Shaping an antibody Fv against a DUF1344 domain-containing protein

The site on this DUF1344 domain-containing protein from Alphaproteobacteria poses a problem of mixed chemistry. It consists mostly of strands, where hydrophobic side chains lie among polar and acidic ones, and it includes an acidic loop. A binder has to cover the nonpolar surface while leaving the charged and hydrogen-bonding groups with either a partner or access to water.

The target sequence, which may be one domain of the protein, is: MKKLLATLAATGFLALSAQAAEVEGTVQSVDPAARMIVMEDGTAYTADGAVDLESLTVGSSVTLTVDDASGTVTAVDTGM

The starting Fv is: VH: QVQLVQSGAEVKKPGSSVKVSCKASGGSSSINLTSWVRQAPGQGLEWMGRIIWRFGITNYAQKFQGRVTITADKSTSTAYMELSSLRSEDTAVYYCARYRFFPRARVVAIDYWGQGTLVTVSS VL: DIQMTQSPSSVSASVGDRVTITCRASQGISKKLAWYQQTPGKAPKLLIYAASNLQSGVPSRFSGSGSGTDFTLTISSLQPEDFATYYCQQTSGRVHTFGPGTKVDIK

Backbone model:
Amino acid sequence: MKKLLATLAATGFLALSAQAAEVEGTVQSVDPAARMIVMEDGTAYTADGAVDLESLTVGSSVTLTVDDASGTVTAVDTGM
Amino acid sequence: QVQLVQSGAEVKKPGSSVKVSCKASGGSSSINLTSWVRQAPGQGLEWMGRIIWRFGITNYAQKFQGRVTITADKSTSTAYMELSSLRSEDTAVYYCARYRFFPRARVVAIDYWGQGTLVTVSS
Amino acid sequence: DIQMTQSPSSVSASVGDRVTITCRASQGISKKLAWYQQTPGKAPKLLIYAASNLQSGVPSRFSGSGSGTDFTLTISSLQPEDFATYYCQQTSGRVHTFGPGTKVDIK
Repeated sequence: MKKLLATLAATGFLALSAQAAEVEGTVQSVDPAARMIVMEDGTAYTADGAVDLESLTVGSSVTLTVDDASGTVTAVDTGM
Repeated sequence: QVQLVQSGAEVKKPGSSVKVSCKASGGSSSINLTSWVRQAPGQGLEWMGRIIWRFGITNYAQKFQGRVTITADKSTSTAYMELSSLRSEDTAVYYCARYRFFPRARVVAIDYWGQGTLVTVSS
Repeated sequence: DIQMTQSPSSVSASVGDRVTITCRASQGISKKLAWYQQTPGKAPKLLIYAASNLQSGVPSRFSGSGSGTDFTLTISSLQPEDFATYYCQQTSGRVHTFGPGTKVDIK
């Protein structure tokens, strides 16, 4: 659900509408067991279960979609 | 609250090596990124290198590549910096520095510093 | 390595003055810039992270701005405890370069 997720009529969840931020950077390391992505600048994010961490390549340029409320990576886009 | 305690001052001869330790106590486990920063007398801060403890990954400033080695021992919560082939211009205070990750701002910045270790290189 | 410069190298100022310090990166670093204060004989202290966010416990007379390559630290009304050296640091990649510092001295 895009920016309208906040208007999704889930009981008690309207105030939890997701806003997402895009984070650009280069992957330094991935720990699939911890579901952690470490970026070259030293920042570290936890990926939700939908993200395929095994396809990420160290040294690749990525755009991470980060849920503002949880701080969790919900999508990874390579090459852009 | 994190505290960083460094080893004591050292006097070294040119051509030798020095290894400075930095023991962390009260530490957080969210991110463990440590840098070493030095400051020669009357001079500015000079970033030397870092270690990402989880992976043992190190990165060094080009100026120190080949002379500096940074390591960490998770079992003792201690980081080390070794500088070889010492010269008189390596006389400085050496700081260990621990980064904090600021998740909303999506940056790291140093929020804890050791007390510094004076290394004097003289003939 | 990304090079950082600061201007001025030093400034003489009086209590109550507005002081402005600039920092420039040799390439774009977005907002991945921190400012530190160092008084003589002490380790540096974090003032500002991400170009403009005040660290907890830092007085509101300190502010930061900028993005890309050009950044500014401002002290709106200088206090006696603000006489110190100020450093910027970029944290954009795997090498986290400091600027050369700006010394703020009593006039």

Whether a mutation strengthens or weakens binding is a computed prediction, as is every structure, and none of it is confirmed by measurement. Numbering runs sequentially along each chain and follows no antibody scheme. Binder residues are marked VH or VL, and unmarked residues belong to the target. Each candidate is made from, and compared with, the best design so far.

The first candidate carries VH F55D in CDR-H2, and predicted binding is much weaker. The phenylalanine rests against target S29, D31 and V38, whereas the mutant cannot be placed reliably on the target. Aspartate probably costs both the ring's packing and a repulsion from the nearby negative charge of D31.

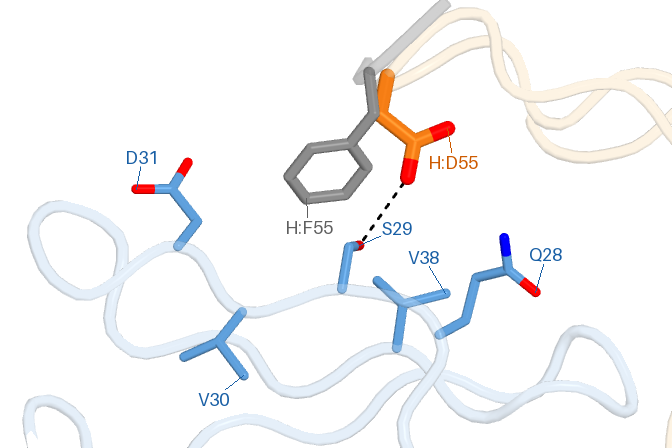
VH F55D beside target S29, D31 and V38, with the old side chain gray, the new one orange and target residues blue. The close-ups each come from a single predicted structure, whose polar contacts are dashed; the text goes by what most predictions agree on, which may be fewer bonds.

VH L33R/F101K/R106Y is predicted to be strongly deleterious. In the starting design, VH L33 in CDR-H1 grazes G42, while in CDR-H3 VH F101 lies against T43 and Y45, and VH R106 contacts V23 and forms a salt bridge with D68. The mutant yields no dependable model of the complex, and the loss cannot be assigned to any one mutation.

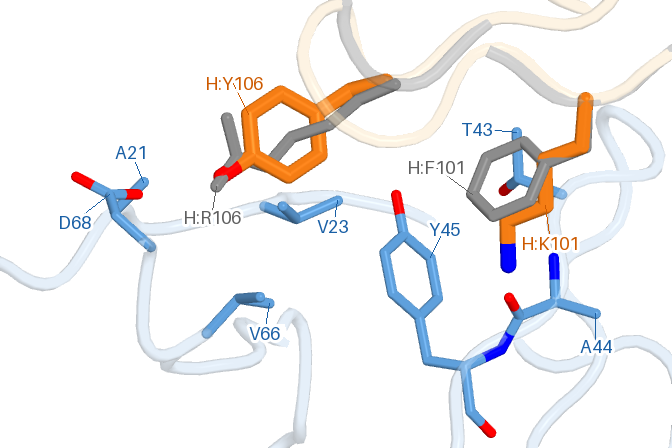
VH F101K/R106Y overlaid on the earlier design's pose, near target V23, T43, Y45 and D68.

With VH F55M, predicted binding is weaker. Methionine keeps the contact with D31 but gives up S29 and V38. New contacts from VL K32 to D41 and between the backbones of VL R94 and E40 do not compensate. A flexible chain seems to cover this stretch of strand less well than a broad ring.

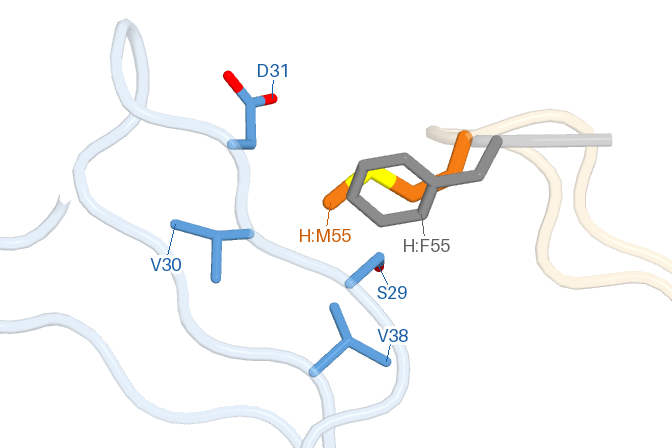
VH F55M with target S29, V30, D31 and V38.

Combining VH I57Y/N59A with VL G93N makes predicted binding much weaker. Beforehand, VH I57 in CDR-H2 sits against Q28, VH N59 brushes the same residue, and VL G93 in CDR-L3 is at the edge of E40 and D41. Crowding by the larger side chains is possible, but the mutant's placement is too uncertain to show a cause.

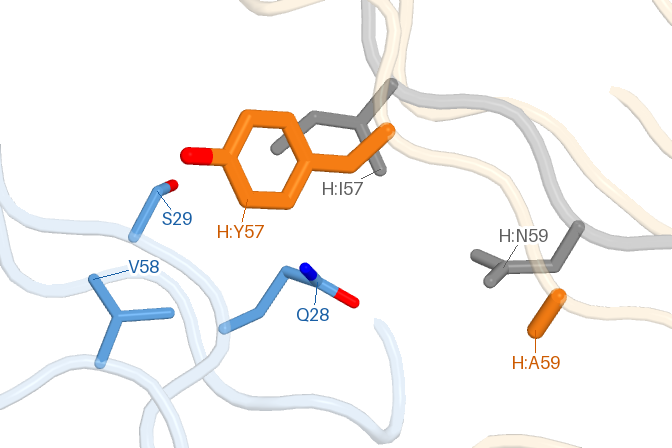
VH I57Y/N59A with target Q28, S29 and V58.

VH I31Q/R50E together with VL R94E is predicted to be highly deleterious. VH I31 in CDR-H1 only skims G42, but VH R50 in CDR-H2 hydrogen-bonds to Q28 and the E40 backbone, and VL R94 in CDR-L3 forms a salt bridge with E40. No reliable complex emerges for the mutant. Turning both arginines into glutamates beside an acidic loop plausibly causes repulsion, although the effects are not separated.

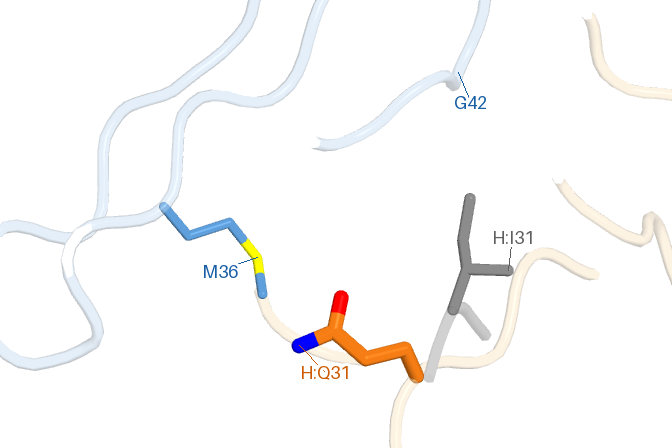
VH I31Q overlaid on the earlier design's pose, near target M36 and G42.

VH R50Y gives weaker predicted binding. Tyrosine preserves the hydrogen bonds to Q28 and the E40 backbone. Around it, VH V108 loses G42 as VH L33 gains it, VH N59 hydrogen-bonds to Q28, and VL R94 settles against E40. These contacts do not explain the decline, which may reflect the removal of a positive charge near E40 and D41.

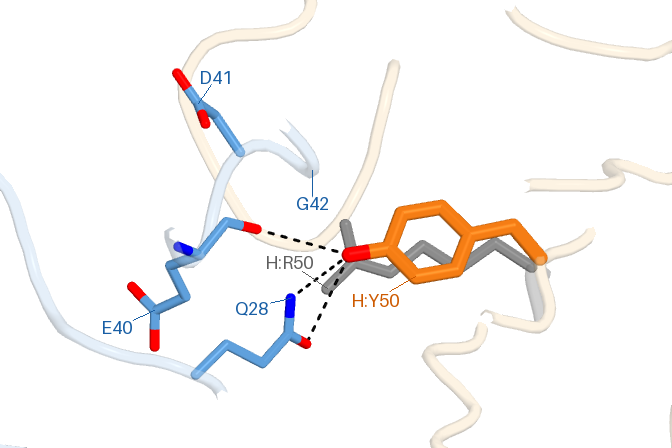
VH R50Y with target Q28, E40, D41 and G42.

VH R106F in CDR-H3 is predicted to be beneficial, and this candidate becomes the best design so far. Arginine contacts V23 and pairs with D68. Phenylalanine gives up that salt bridge and lies against A21, V23, Y45 and V66, while VH L33 closes on G42. The patch is largely hydrophobic, so covering it with a ring is probably worth more than an ion pair that competes with water.

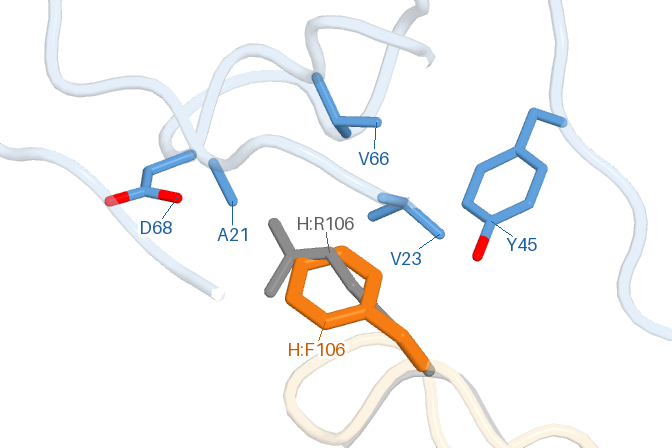
VH R106F with target A21, V23, Y45, V66 and D68.

On this new background, VL R94N leaves predicted binding much weaker. The arginine's salt bridge with E40 disappears, and the shorter, neutral asparagine makes only glancing contact with Q28 and E40. In this particular design, nothing appears to make up for the lost pairing.

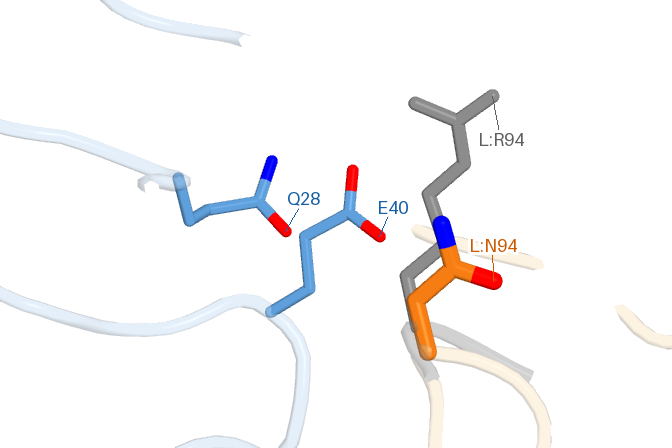
VL R94N with target Q28 and E40.

For VH F106W, predicted binding is weaker. Tryptophan retains A21, V23, Y45 and V66 and extends to G71. Elsewhere, VH N59 gains a hydrogen bond to Q28 and VL K32 leans on D41, but VH F55 loses S29. The bulkier ring may shift how the Fv sits, though the contacts give no clear explanation.

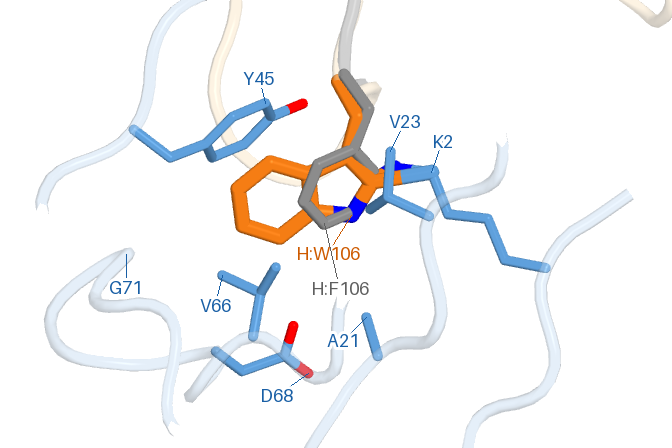
VH F106W with target A21, V23, Y45, V66 and G71.

VL R94L is predicted to be strongly deleterious. Leucine cannot reproduce the arginine's salt bridge with E40, and the model settles on no trustworthy binding arrangement. The likely difficulty in this background is that a target carboxylate loses its partner and is offered only hydrocarbon in return.

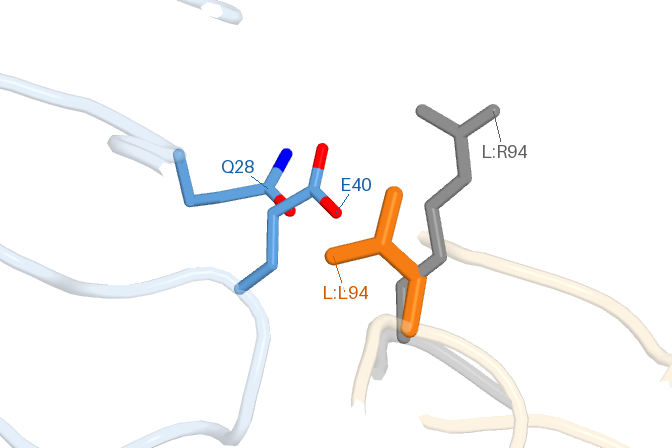
VL R94L overlaid on the earlier design's pose, near target Q28 and E40.

The candidate VH S30P/N59F/F106I has much weaker predicted binding. VH S30 in CDR-H1 and VH N59 make only marginal contact with M36 and Q28, respectively, whereas VH F106 covers the patch around V23 and Y45. The new contacts cannot be modelled with confidence. Proline could distort its loop, phenylalanine could crowd Q28 and isoleucine could underfill the patch, but their shares are unknown.

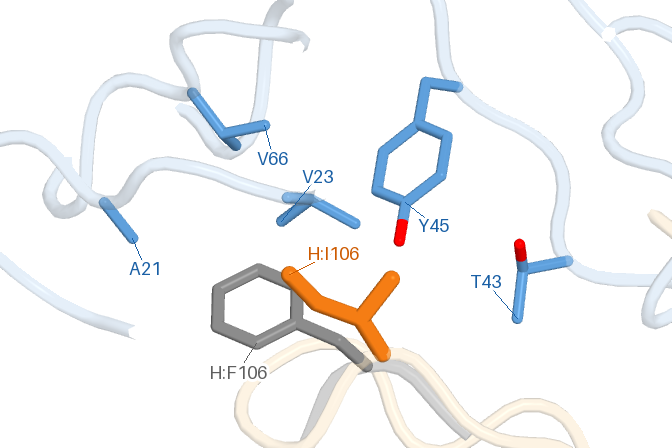
VH F106I overlaid on the earlier design's pose, near target A21, V23, Y45 and V66.

VH S30F is predicted to be neutral and is not carried forward. Where serine just reaches M36, phenylalanine lies against M36, A44 and Y45, and VH F55 also picks up M36. The extra contact brings no evident benefit, perhaps because accommodating the ring costs about as much as its packing returns.

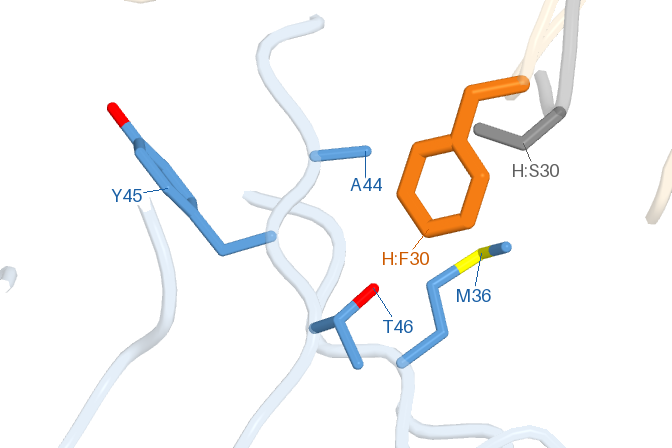
VH S30F with target M36, A44, Y45 and T46.

With VL T91G in CDR-L3, predicted binding is stronger, and the mutation joins VH R106F in the best design so far. Threonine and glycine both make only faint contact with D41, so the contacts do not account for the gain. Removing a branched side chain might relieve crowding or give the loop more freedom to settle.

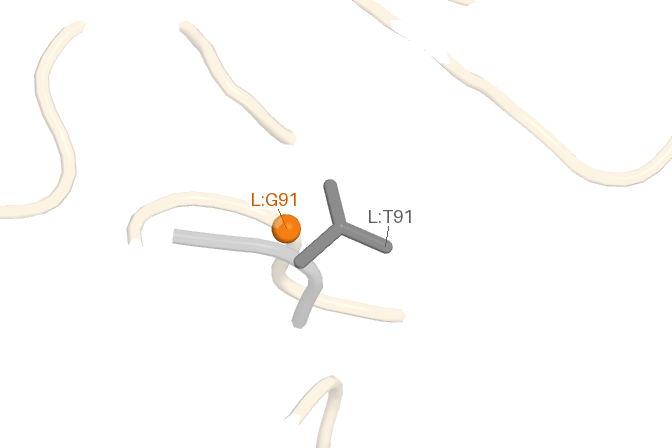
VL T91G, with no target residue close enough to be drawn.

VH P103K in CDR-H3 leaves predicted binding about the same, so the best design so far keeps its proline. That residue has no consistent contact with the target, and lysine merely brushes S70 and G71. The position seems too peripheral for the added charge to matter much.

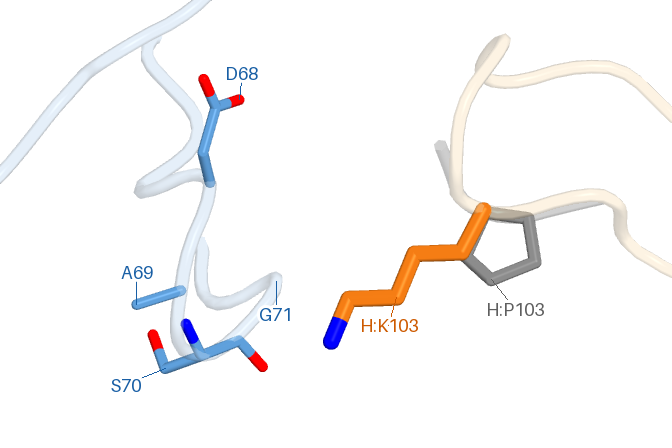
VH P103K with target D68, A69, S70 and G71.

VH R54Y/P103K combined with VL R94N is predicted to be beneficial, and all three mutations are carried forward. In CDR-H2, VH R54 forms a salt bridge with D31 and rests on M36. Tyrosine instead hydrogen-bonds to D31 and lies against both D31 and M36. Nearby, VH I52 gains contact with Q28 and VH F55 with M36. VH K103 has no steady target partner, and VL N94 trades the E40 salt bridge for light contact with Q28 and E40.

A ring bearing a hydroxyl plausibly suits a spot where a carboxylate adjoins a methionine, but VH R54Y is not tested alone and cannot be given the credit. Singly, VH P103K is predicted to be neutral, and VL R94N strongly deleterious in a design lacking VL T91G. The value of the E40 salt bridge therefore appears to depend on the rest of the interface.

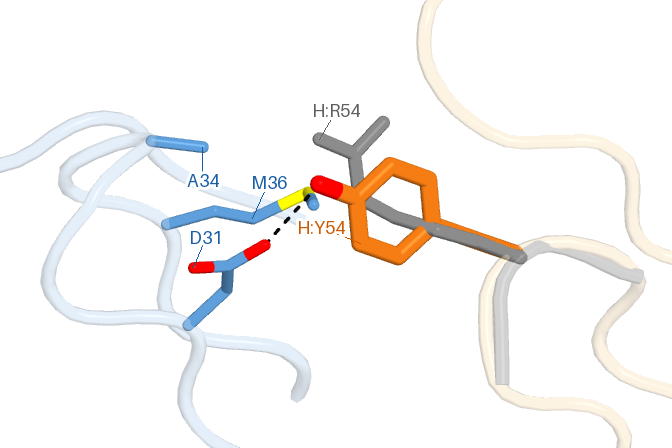
VH R54Y with target D31, A34 and M36.

VH F106L makes predicted binding weaker. Leucine holds on to V23 and Y45 but no longer reaches A21 or V66. Hydrophobic character alone seems insufficient here, since the smaller side chain leaves part of the patch uncovered.

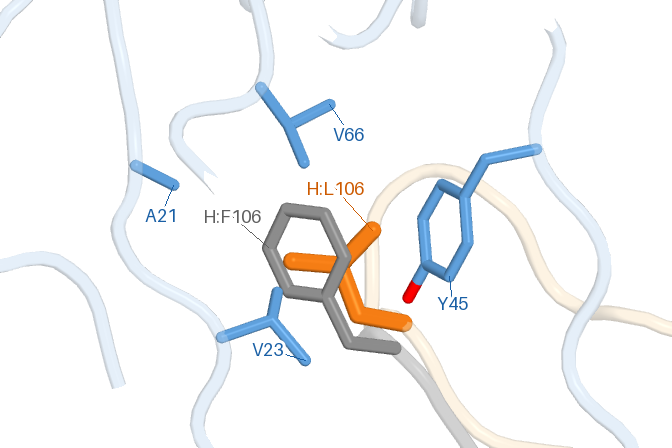
VH F106L with target A21, V23, Y45 and V66.

VL S92N in CDR-L3 is predicted to be neutral and is not kept. Serine lies at the fringe of D41, while asparagine makes no lasting target contact, and VH I31 also loses its contact with V38. Neither interaction appears to contribute much.

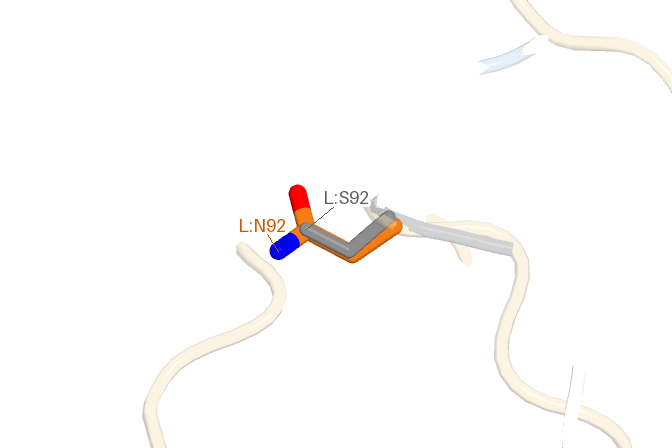
VL S92N, with no target residue near enough to be shown.

With VH L33V/F55L/F106Y, predicted binding is much weaker. VH V33 only grazes G42, where leucine makes firm contact. VH L55 keeps S29 and V38 but loses V30, D31 and M36. VH Y106 retains the phenylalanine's contacts and adds K2 and a hydrogen bond to D68. Elsewhere, VL K32 gains a hydrogen bond to the E24 backbone, but packing is lost between VH I31 and V38, VH I52 and Q28, and VH Y54 and D31. Looser packing across CDR-H1 and CDR-H2 is a reasonable explanation, though the effect of each mutation remains unresolved.

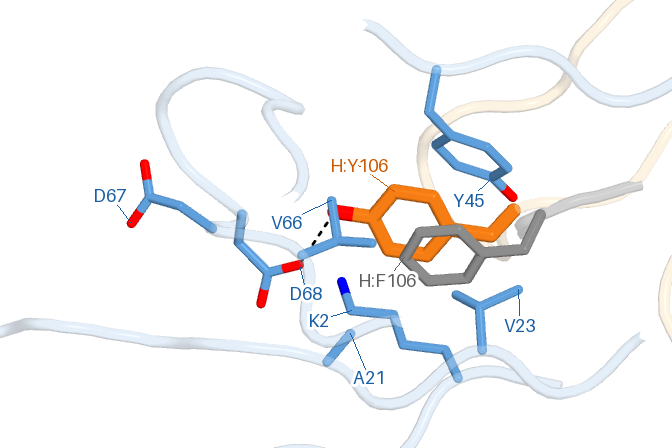
VH F106Y with target K2, A21, V23, Y45, V66 and D68.

The best design overall carries VH R54Y/P103K/R106F and VL T91G/R94N. Its predicted binding is much stronger than that of the starting Fv, and its interface is modelled with confidence.

Its sequence is: VH: QVQLVQSGAEVKKPGSSVKVSCKASGGSSSINLTSWVRQAPGQGLEWMGRIIWYFGITNYAQKFQGRVTITADKSTSTAYMELSSLRSEDTAVYYCARYRFFKRAFVVAIDYWGQGTLVTVSS VL: DIQMTQSPSSVSASVGDRVTITCRASQGISKKLAWYQQTPGKAPKLLIYAASNLQSGVPSRFSGSGSGTDFTLTISSLQPEDFATYYCQQGSGNVHTFGPGTKVDIK

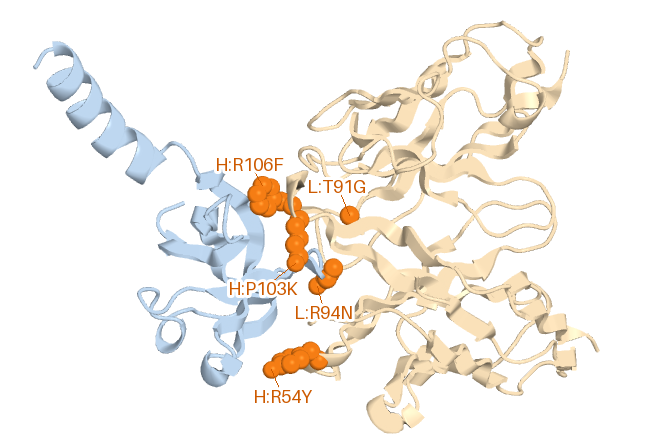
The whole final complex, with the target pale blue, the binder pale orange and side chains that differ from the start as orange spheres.

The predictions favor an interface carried mainly by CDR-H2 and CDR-H3, with aromatic rings spread over the target's strands. VH 106 does best with phenylalanine against A21, V23, Y45 and V66, where arginine, leucine and tryptophan all give weaker predicted binding. VH 55 likewise favors phenylalanine, spanning S29, V30, D31, M36 and V38, over methionine and especially aspartate. VH Y54 against D31 and M36, and VH F101 against T43 and Y45, extend this aromatic surface, although neither is tested in isolation. VH I31, L33, I52, I57 and V108, all on the binder, supply the surrounding aliphatic packing.

Near the acidic loop, the predictions favor arginine at VH 50, hydrogen-bonded to Q28 and the E40 backbone, and the modelled interface retains the salt bridge from VL K32 to D41. Glycine is preferred to threonine at VL 91, for reasons the contacts do not reveal. Replacing arginine at VL 94 calls for caution, since asparagine is tolerated only alongside other mutations. The changes to avoid are acidic side chains facing D31 or E40 and departures from phenylalanine at VH 55 and VH 106. Bulk added at the rim, as at VH 30, can enlarge the interface without strengthening predicted binding.